The target is an HTH merR-type domain-containing protein.

Target sequence: MSVRTIRIGELSRRSGVSHRLLRYYEEQGLLRPQRRPSGYREYPSSDVAVVRRIRGLLAAGLSTATISSVLPCIRDDGERLVPTCPDLIAQLRRERDRLDQAIEDLTTSRRALDTVISAAPSTPS

Starting minibinder sequence: GPEDARIAARLTRELRRVARDTIRALKRLLARDPEDEEADREFFRLFNELFRALDRLSAELSRHAADPGAVVVLKFELEQRFLGSFGPGANN

Folding the sequences together gives this model.
Amino acid sequence: MSVRTIRIGELSRRSGVSHRLLRYYEEQGLLRPQRRPSGYREYPSSDVAVVRRIRGLLAAGLSTATISSVLPCIRDDGERLVPTCPDLIAQLRRERDRLDQAIEDLTTSRRALDTVISAAPSTPS
Amino acid sequence: GPEDARIAARLTRELRRVARDTIRALKRLLARDPEDEEADREFFRLFNELFRALDRLSAELSRHAADPGAVVVLKFELEQRFLGSFGPGANN
Repeated sequence: MSVRTIRIGELSRRSGVSHRLLRYYEEQGLLRPQRRPSGYREYPSSDVAVVRRIRGLLAAGLSTATISSVLPCIRDDGERLVPTCPDLIAQLRRERDRLDQAIEDLTTSRRALDTVISAAPSTPS
Repeated sequence: GPEDARIAARLTRELRRVARDTIRALKRLLARDPEDEEADREFFRLFNELFRALDRLSAELSRHAADPGAVVVLKFELEQRFLGSFGPGANN
């Protein structure tokens, strides 16, 4: 049974990622399409899921270099990405902790601004 | 101190300028013909250079006791803009 393949346009539409960014993923080693003699790229249809995993890991703050090394440790259960390797889980926790600290710092800054705004005169007429 | 605040302000302005100019160029390259391989090479080069520049500027800001949370959030926002989303309003 042959592997069902799709072209870059269908991959782009189904994954929500532009053609050029999909080719960037290939350059980074995250996708490995077959090249036809005509020059067209053909992707296994399963690459839609791979692109979704890459997007999820990027949204989590991982670089493309890191993603390349950890993709075998990620499963997609249809609802969310599931990390399966202890080193990846530890790395994701560190990235979450960095984000939590950044959110806390921004919240502190917003509260300080709110205090200054609260001291401003009302806008009377 | 006052010198650290002045240096941090300068570096923050430089970070924003570099990001803005590079993002503008990347957006133009994304809009070019999907089959234009020269545009691919330039996009890959600029994208990688943007993140190297952000890393260098972030490291320098940290040495001046600048707010490291703000730098982390800016870097994350830029990554999300170009790597994470094509939903509503995601055209950068």

All structures here are computed, so every effect on binding is a prediction rather than a measurement.

The first round makes the replacement L30N, which is predicted to bind better than the starting design. The start cannot be placed reliably on the target, whereas the variant can, with Asn30 in the binder's first helix hydrogen-bonding to target Ser18. A small amide probably suits that hydroxyl better than leucine does. This variant becomes the current lead.

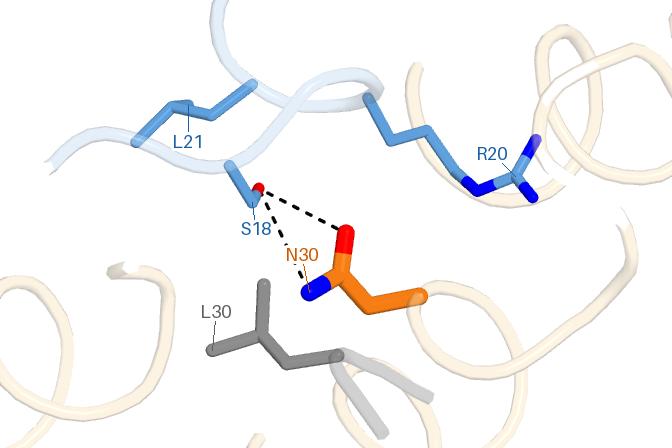
L30N beside target Ser18, Arg20 and Leu21, with the old side chain gray, the new one orange and target residues blue. Dashes in these pictures mark polar contacts in a single prediction; a bond that most other predictions lack is treated as absent in the text.

The affinity of D33E+P88V is estimated to be close to that of the current lead. Both positions lie in binder loops. Residue 33 holds target Arg20 through its backbone, which glutamate does just as aspartate did. Pro88 only grazes target Gly16, while Val88 rests against Leu21 and Arg55. Binder Asp67 also gains a hydrogen bond to target Ser109, and the Gly87 backbone gains one to target Arg55. These additions bring no evident benefit, and the pair is not kept.

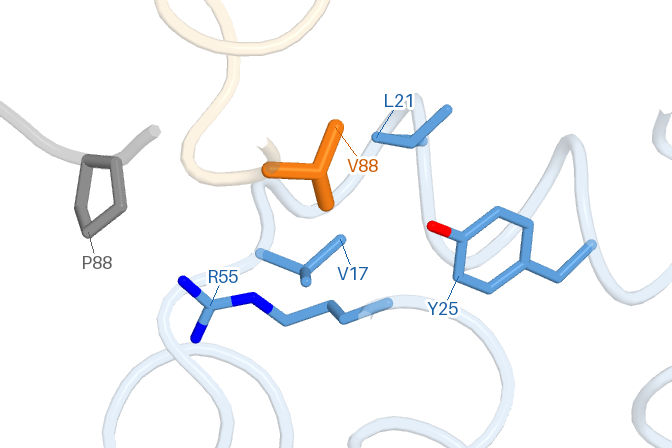
P88V near target Val17, Leu21, Tyr25 and Arg55, with the old binder superposed on the new pose.

F86T is predicted to make a much poorer binder than the current lead. Binder Phe86, in a loop, brushes target Gly16, Val17, Ser18 and Leu21, and the threonine variant has no reliable placement. Such light contacts do not explain so large a loss, though the ring may help shape the loop.

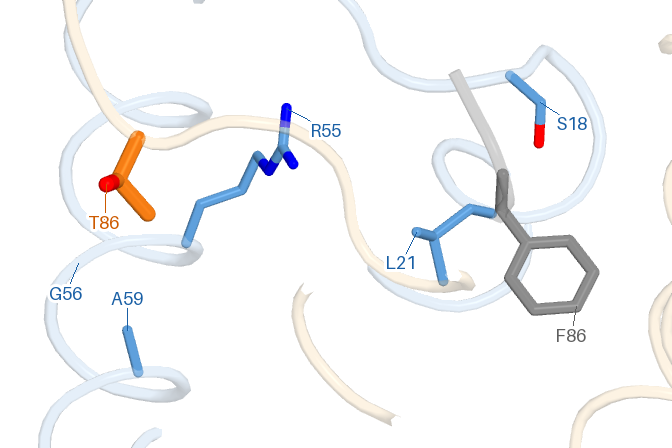
F86T superposed on the earlier pose, with target Ser18, Leu21, Arg55, Gly56 and Ala59.

Compared with the current lead, the binder carrying D40W shows a large loss of computed affinity. Asp40, on the second helix, forms salt bridges with target Arg20 and Arg23 and lies against the latter. Tryptophan removes the charge and adds bulk beside both arginines, which probably explains why the model no longer finds a convincing complex.

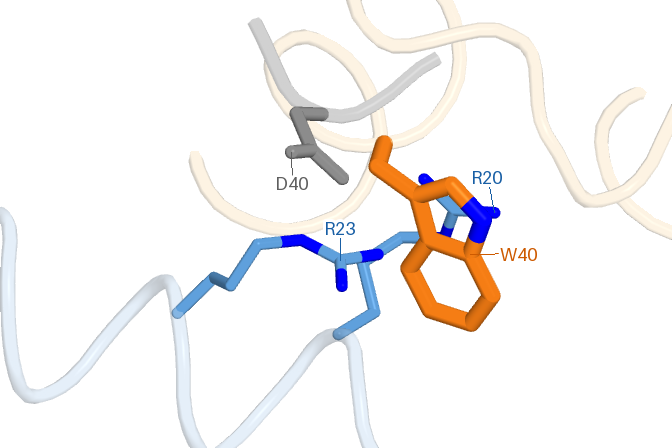
D40W superposed on the earlier pose, with target Arg20 and Arg23.

For F44D, the prediction is a large loss. One helical turn along, binder Phe44 lies against target Arg23, Tyr24 and Glu27. Aspartate would give up that broad nonpolar contact and bring a negative charge near Glu27, although the variant's own position on the target is uncertain.

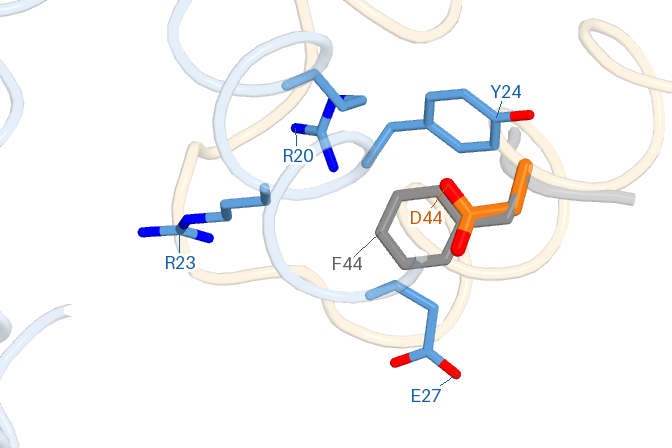
F44D with target Arg20, Arg23, Tyr24 and Glu27.

F44Y is expected to yield a looser binder than the current lead. The penalty is milder than for aspartate, perhaps because the ring survives, but the docking is still unreliable. The space among target Arg23, Tyr24 and Glu27 may not accommodate an added hydroxyl.

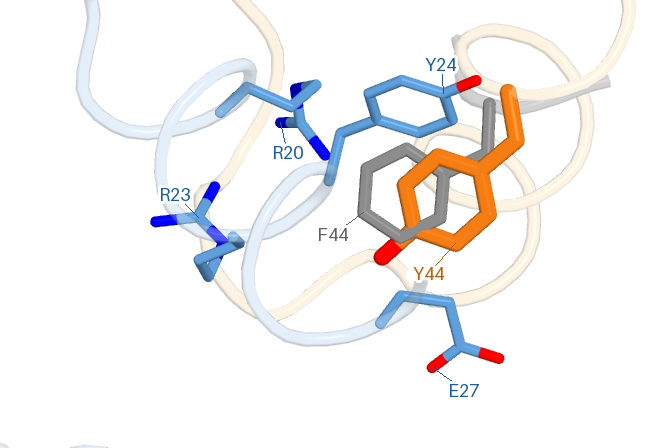
F44Y with target Arg20, Arg23, Tyr24 and Glu27.

Versus the current lead, F44W is predicted to bind far worse. Again no trustworthy arrangement replaces the packing of binder Phe44. Taken together, the three replacements suggest that aromatic character alone is insufficient, and that this site favors the size and shape of a plain phenyl ring.

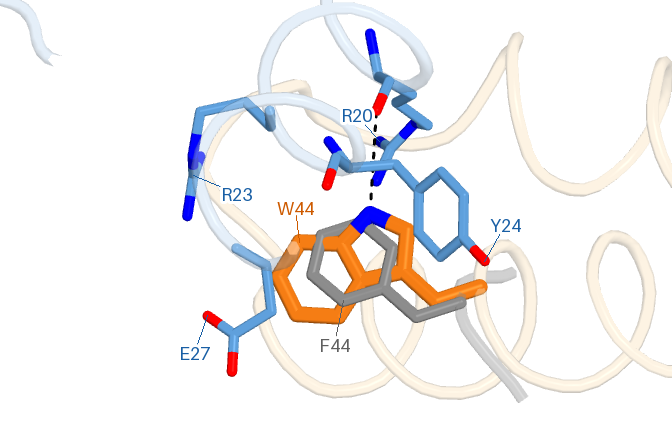
F44W with target Arg20, Arg23, Tyr24 and Glu27.

The affinity of D36W+F76A is estimated to be far below that of the current lead. Binder Asp36, in a loop, hydrogen-bonds through its backbone to target Arg20, while Phe76 on the third helix just reaches target Ala59. The variant has no well-defined binding mode. Tryptophan might distort the loop, or alanine might remove useful packing, but this round cannot separate the two.

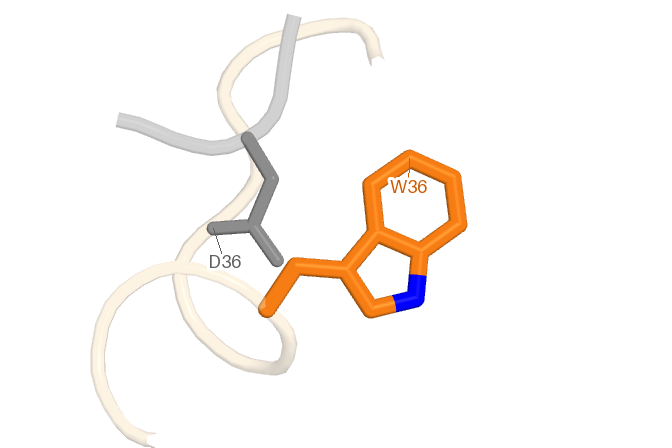
D36W superposed on the earlier pose, with no target residue close enough to draw.

F43L is predicted to leave the binder much poorer than the current lead. Phe43, on the second helix, sits against target Arg20, and with leucine the complex becomes uncertain. A flat aromatic face is a good partner for arginine, and a smaller, branched hydrophobe apparently cannot stand in for it.

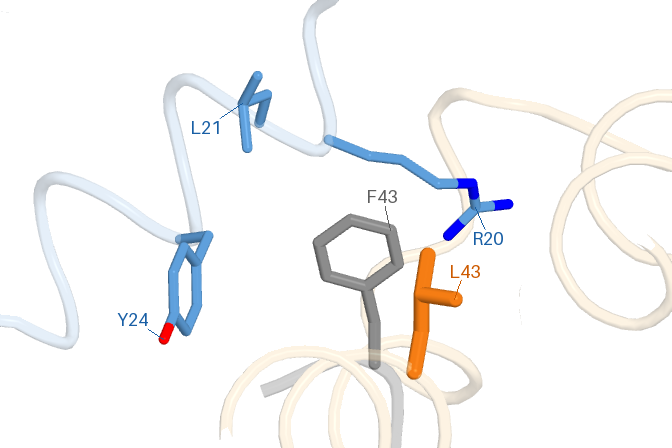
F43L with target Arg20, Leu21 and Tyr24.

Compared with the current lead, the binder carrying D40E shows a loss of modelled affinity. Glutamate retains the charge that pairs with target Arg20 and Arg23, and it costs less than tryptophan, yet the variant cannot be placed with confidence. The salt bridges probably depend on reach as well as charge.

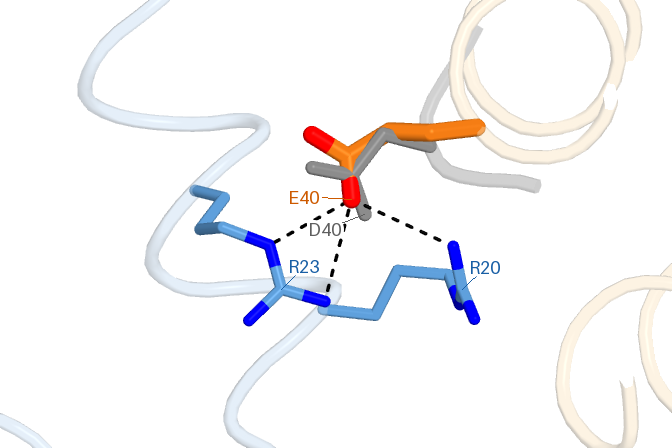
D40E with target Arg20 and Arg23.

For F44W+F86E, the computed result is a large loss. The pair alters both the binder ring that meets target Arg23, Tyr24 and Glu27 and the one that skims the region around target Ser18, and no credible complex emerges. F44W is already very costly alone, so little can be concluded about Glu86.

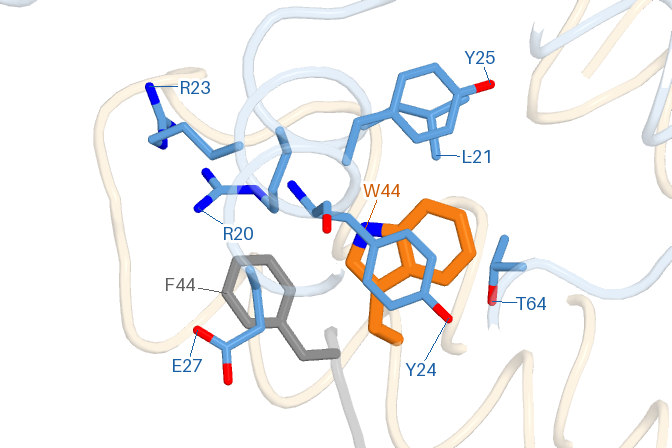
F44W superposed on the earlier pose, with target Arg20, Leu21, Arg23, Tyr24, Tyr25, Glu27 and Thr64.

N48F is expected to yield a far looser binder. Asn48, on the second helix, both touches target Tyr24 and hydrogen-bonds to it. Phenylalanine cannot make that bond and may crowd the tyrosine, though the variant's structure is too uncertain to show this.

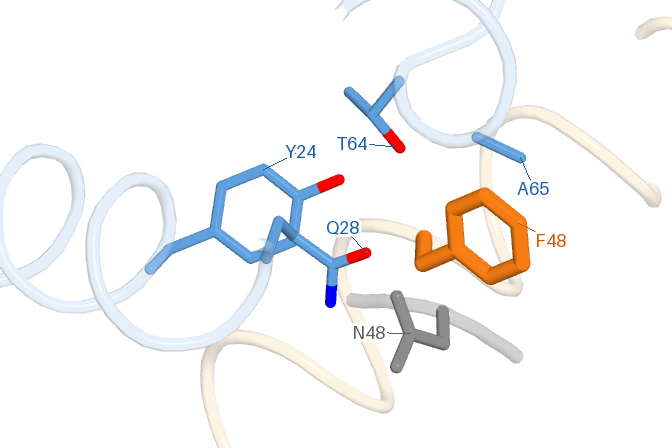
N48F with target Tyr24, Gln28, Thr64 and Ala65.

D33S is predicted to bind about as well as the current lead. Serine preserves the hydrogen bond from the binder's backbone to target Arg20, as glutamate does, so the side chain here seems to matter little. The current lead still carries only L30N.

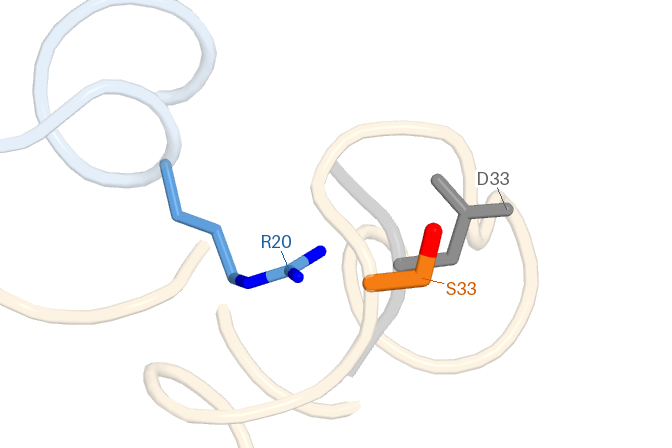
D33S with target Arg20.

The affinity of F51L+L83W is estimated to be higher than that of the current lead. On the binder's third helix, Leu83 contacts only target Leu58, whereas Trp83 spans Leu21, Tyr24, Leu58 and Thr64. On the second helix, Phe51 has no consistent target contact, and Leu51 just grazes target Tyr24. Binder Phe86 also settles against target Leu21, and Asp67 gains a hydrogen bond to target Ser109. The indole covering a largely hydrophobic patch is an attractive explanation, but the smaller Leu51 may be making room for it, and neither replacement is tested alone. Both are carried forward.

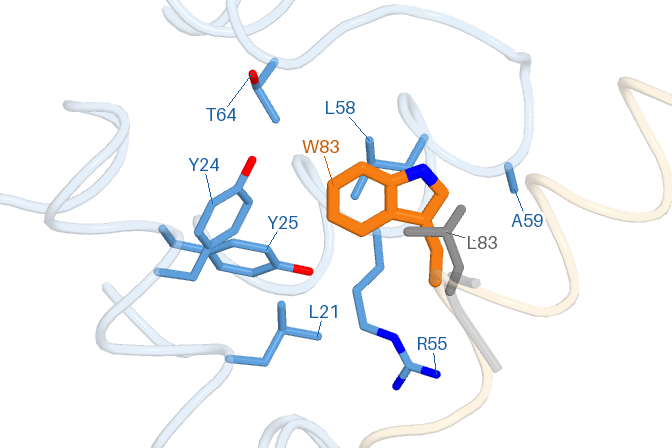
L83W with target Leu21, Tyr24, Tyr25, Arg55, Leu58, Ala59 and Thr64.

Against this new lead, F47A is predicted to make a better binder. Phe47, on the second helix, contacts target Leu21 and Tyr24, and alanine keeps only Tyr24. Meanwhile binder Phe43 reaches target Tyr24, Asn48 adds a hydrogen bond to target Gln28, and Phe76 shifts from target Leu99 to Gly61. Removing a bulky ring may relieve crowding, since Trp83 now uses the same leucine and tyrosine. F47A joins the current lead.

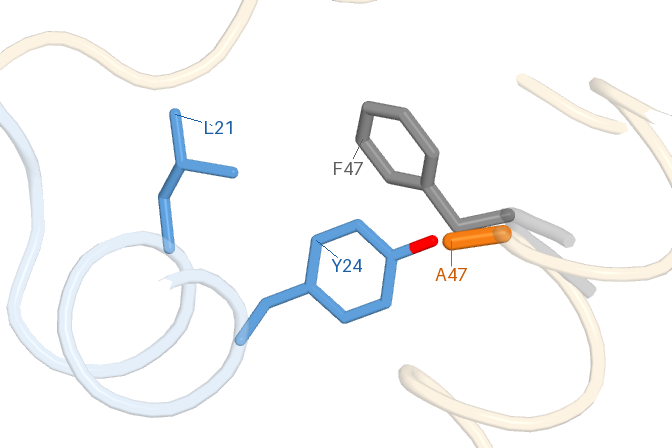
F47A with target Leu21 and Tyr24.

Compared with the current lead, the binder carrying A39S shows a loss of predicted affinity. Ala39, on the second helix, scarcely meets target Arg20, while serine hydrogen-bonds to it, and binder Glu37 gains salt bridges to target Arg35 and Arg41. However, the backbones of binder Asn30 and Arg32 both lose their bonds to Arg20. The hydroxyl may draw the arginine out of a better arrangement. Alanine stays.

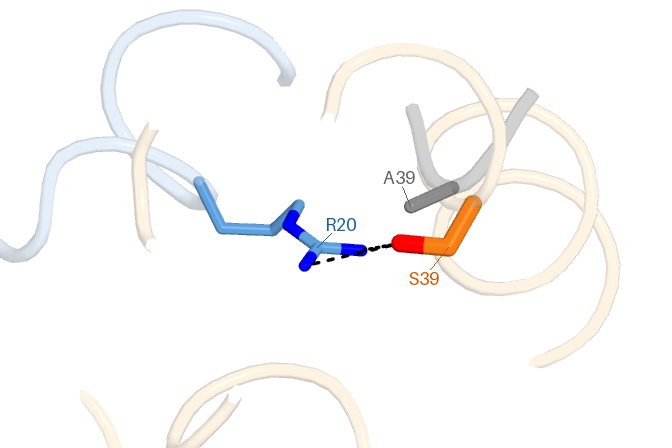
A39S with target Arg20.

For A47T, the prediction is essentially no change. Threonine lies against target Tyr24 as alanine does. Binder Phe43 trades target Tyr24 for Leu21, Asn48 loses its bond to target Gln28, and Phe76 returns from target Gly61 to Leu99. The contacts gained with F47A thus disappear at no clear cost, which suggests that the smaller side chain matters more than those particular contacts. Ala47 is retained.

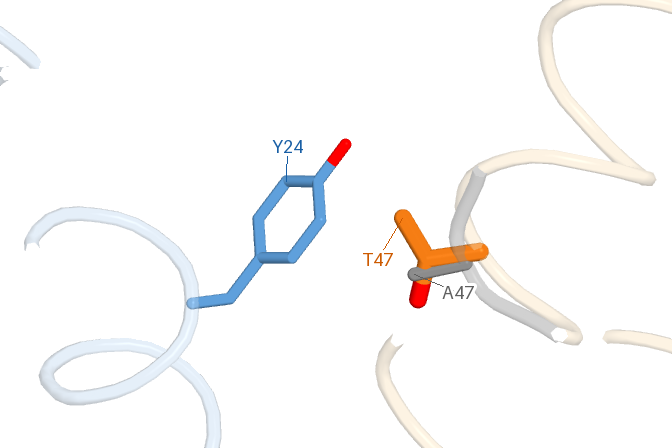
A47T with target Tyr24.

The best design of the series is L30N+F47A+F51L+L83W. It is predicted to bind far better than the start, and its interface is modelled with confidence.

Final sequence: GPEDARIAARLTRELRRVARDTIRALKRLNARDPEDEEADREFFRLANELLRALDRLSAELSRHAADPGAVVVLKFELEQRFWGSFGPGANN

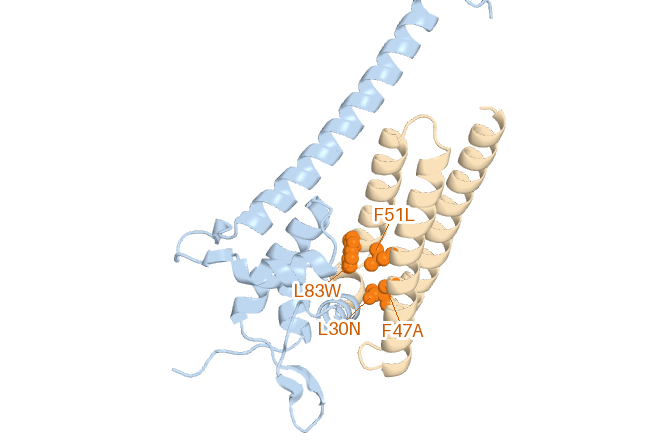
The final complex, with the target pale blue, the binder pale orange and side chains that differ from the start as orange spheres.

The predictions favor a binder that surrounds target Arg20 and Arg23 precisely. That means a short carboxylate at binder position 40, phenyl rings at 43 and 44, and backbone hydrogen bonds from the end of the first helix and the following loop. Position 33 tolerates the polar alternatives tried, but 39 does better as alanine than with a hydroxyl that may compete for Arg20. Near target Ser18, the favored binder residues are asparagine at 30 and phenylalanine at 86.

Around target Leu21, Tyr24 and Leu58, the models favor tryptophan at binder position 83 together with leucine at 51, a small residue such as alanine or threonine at 47, and a hydrogen-bonding amide at 48. They argue against large rings at 40, 47 or 48, and even against the conservative-looking D40E, F43L and F44Y. Added contacts do not by themselves raise predicted affinity, especially when they displace the backbone bonds holding target Arg20.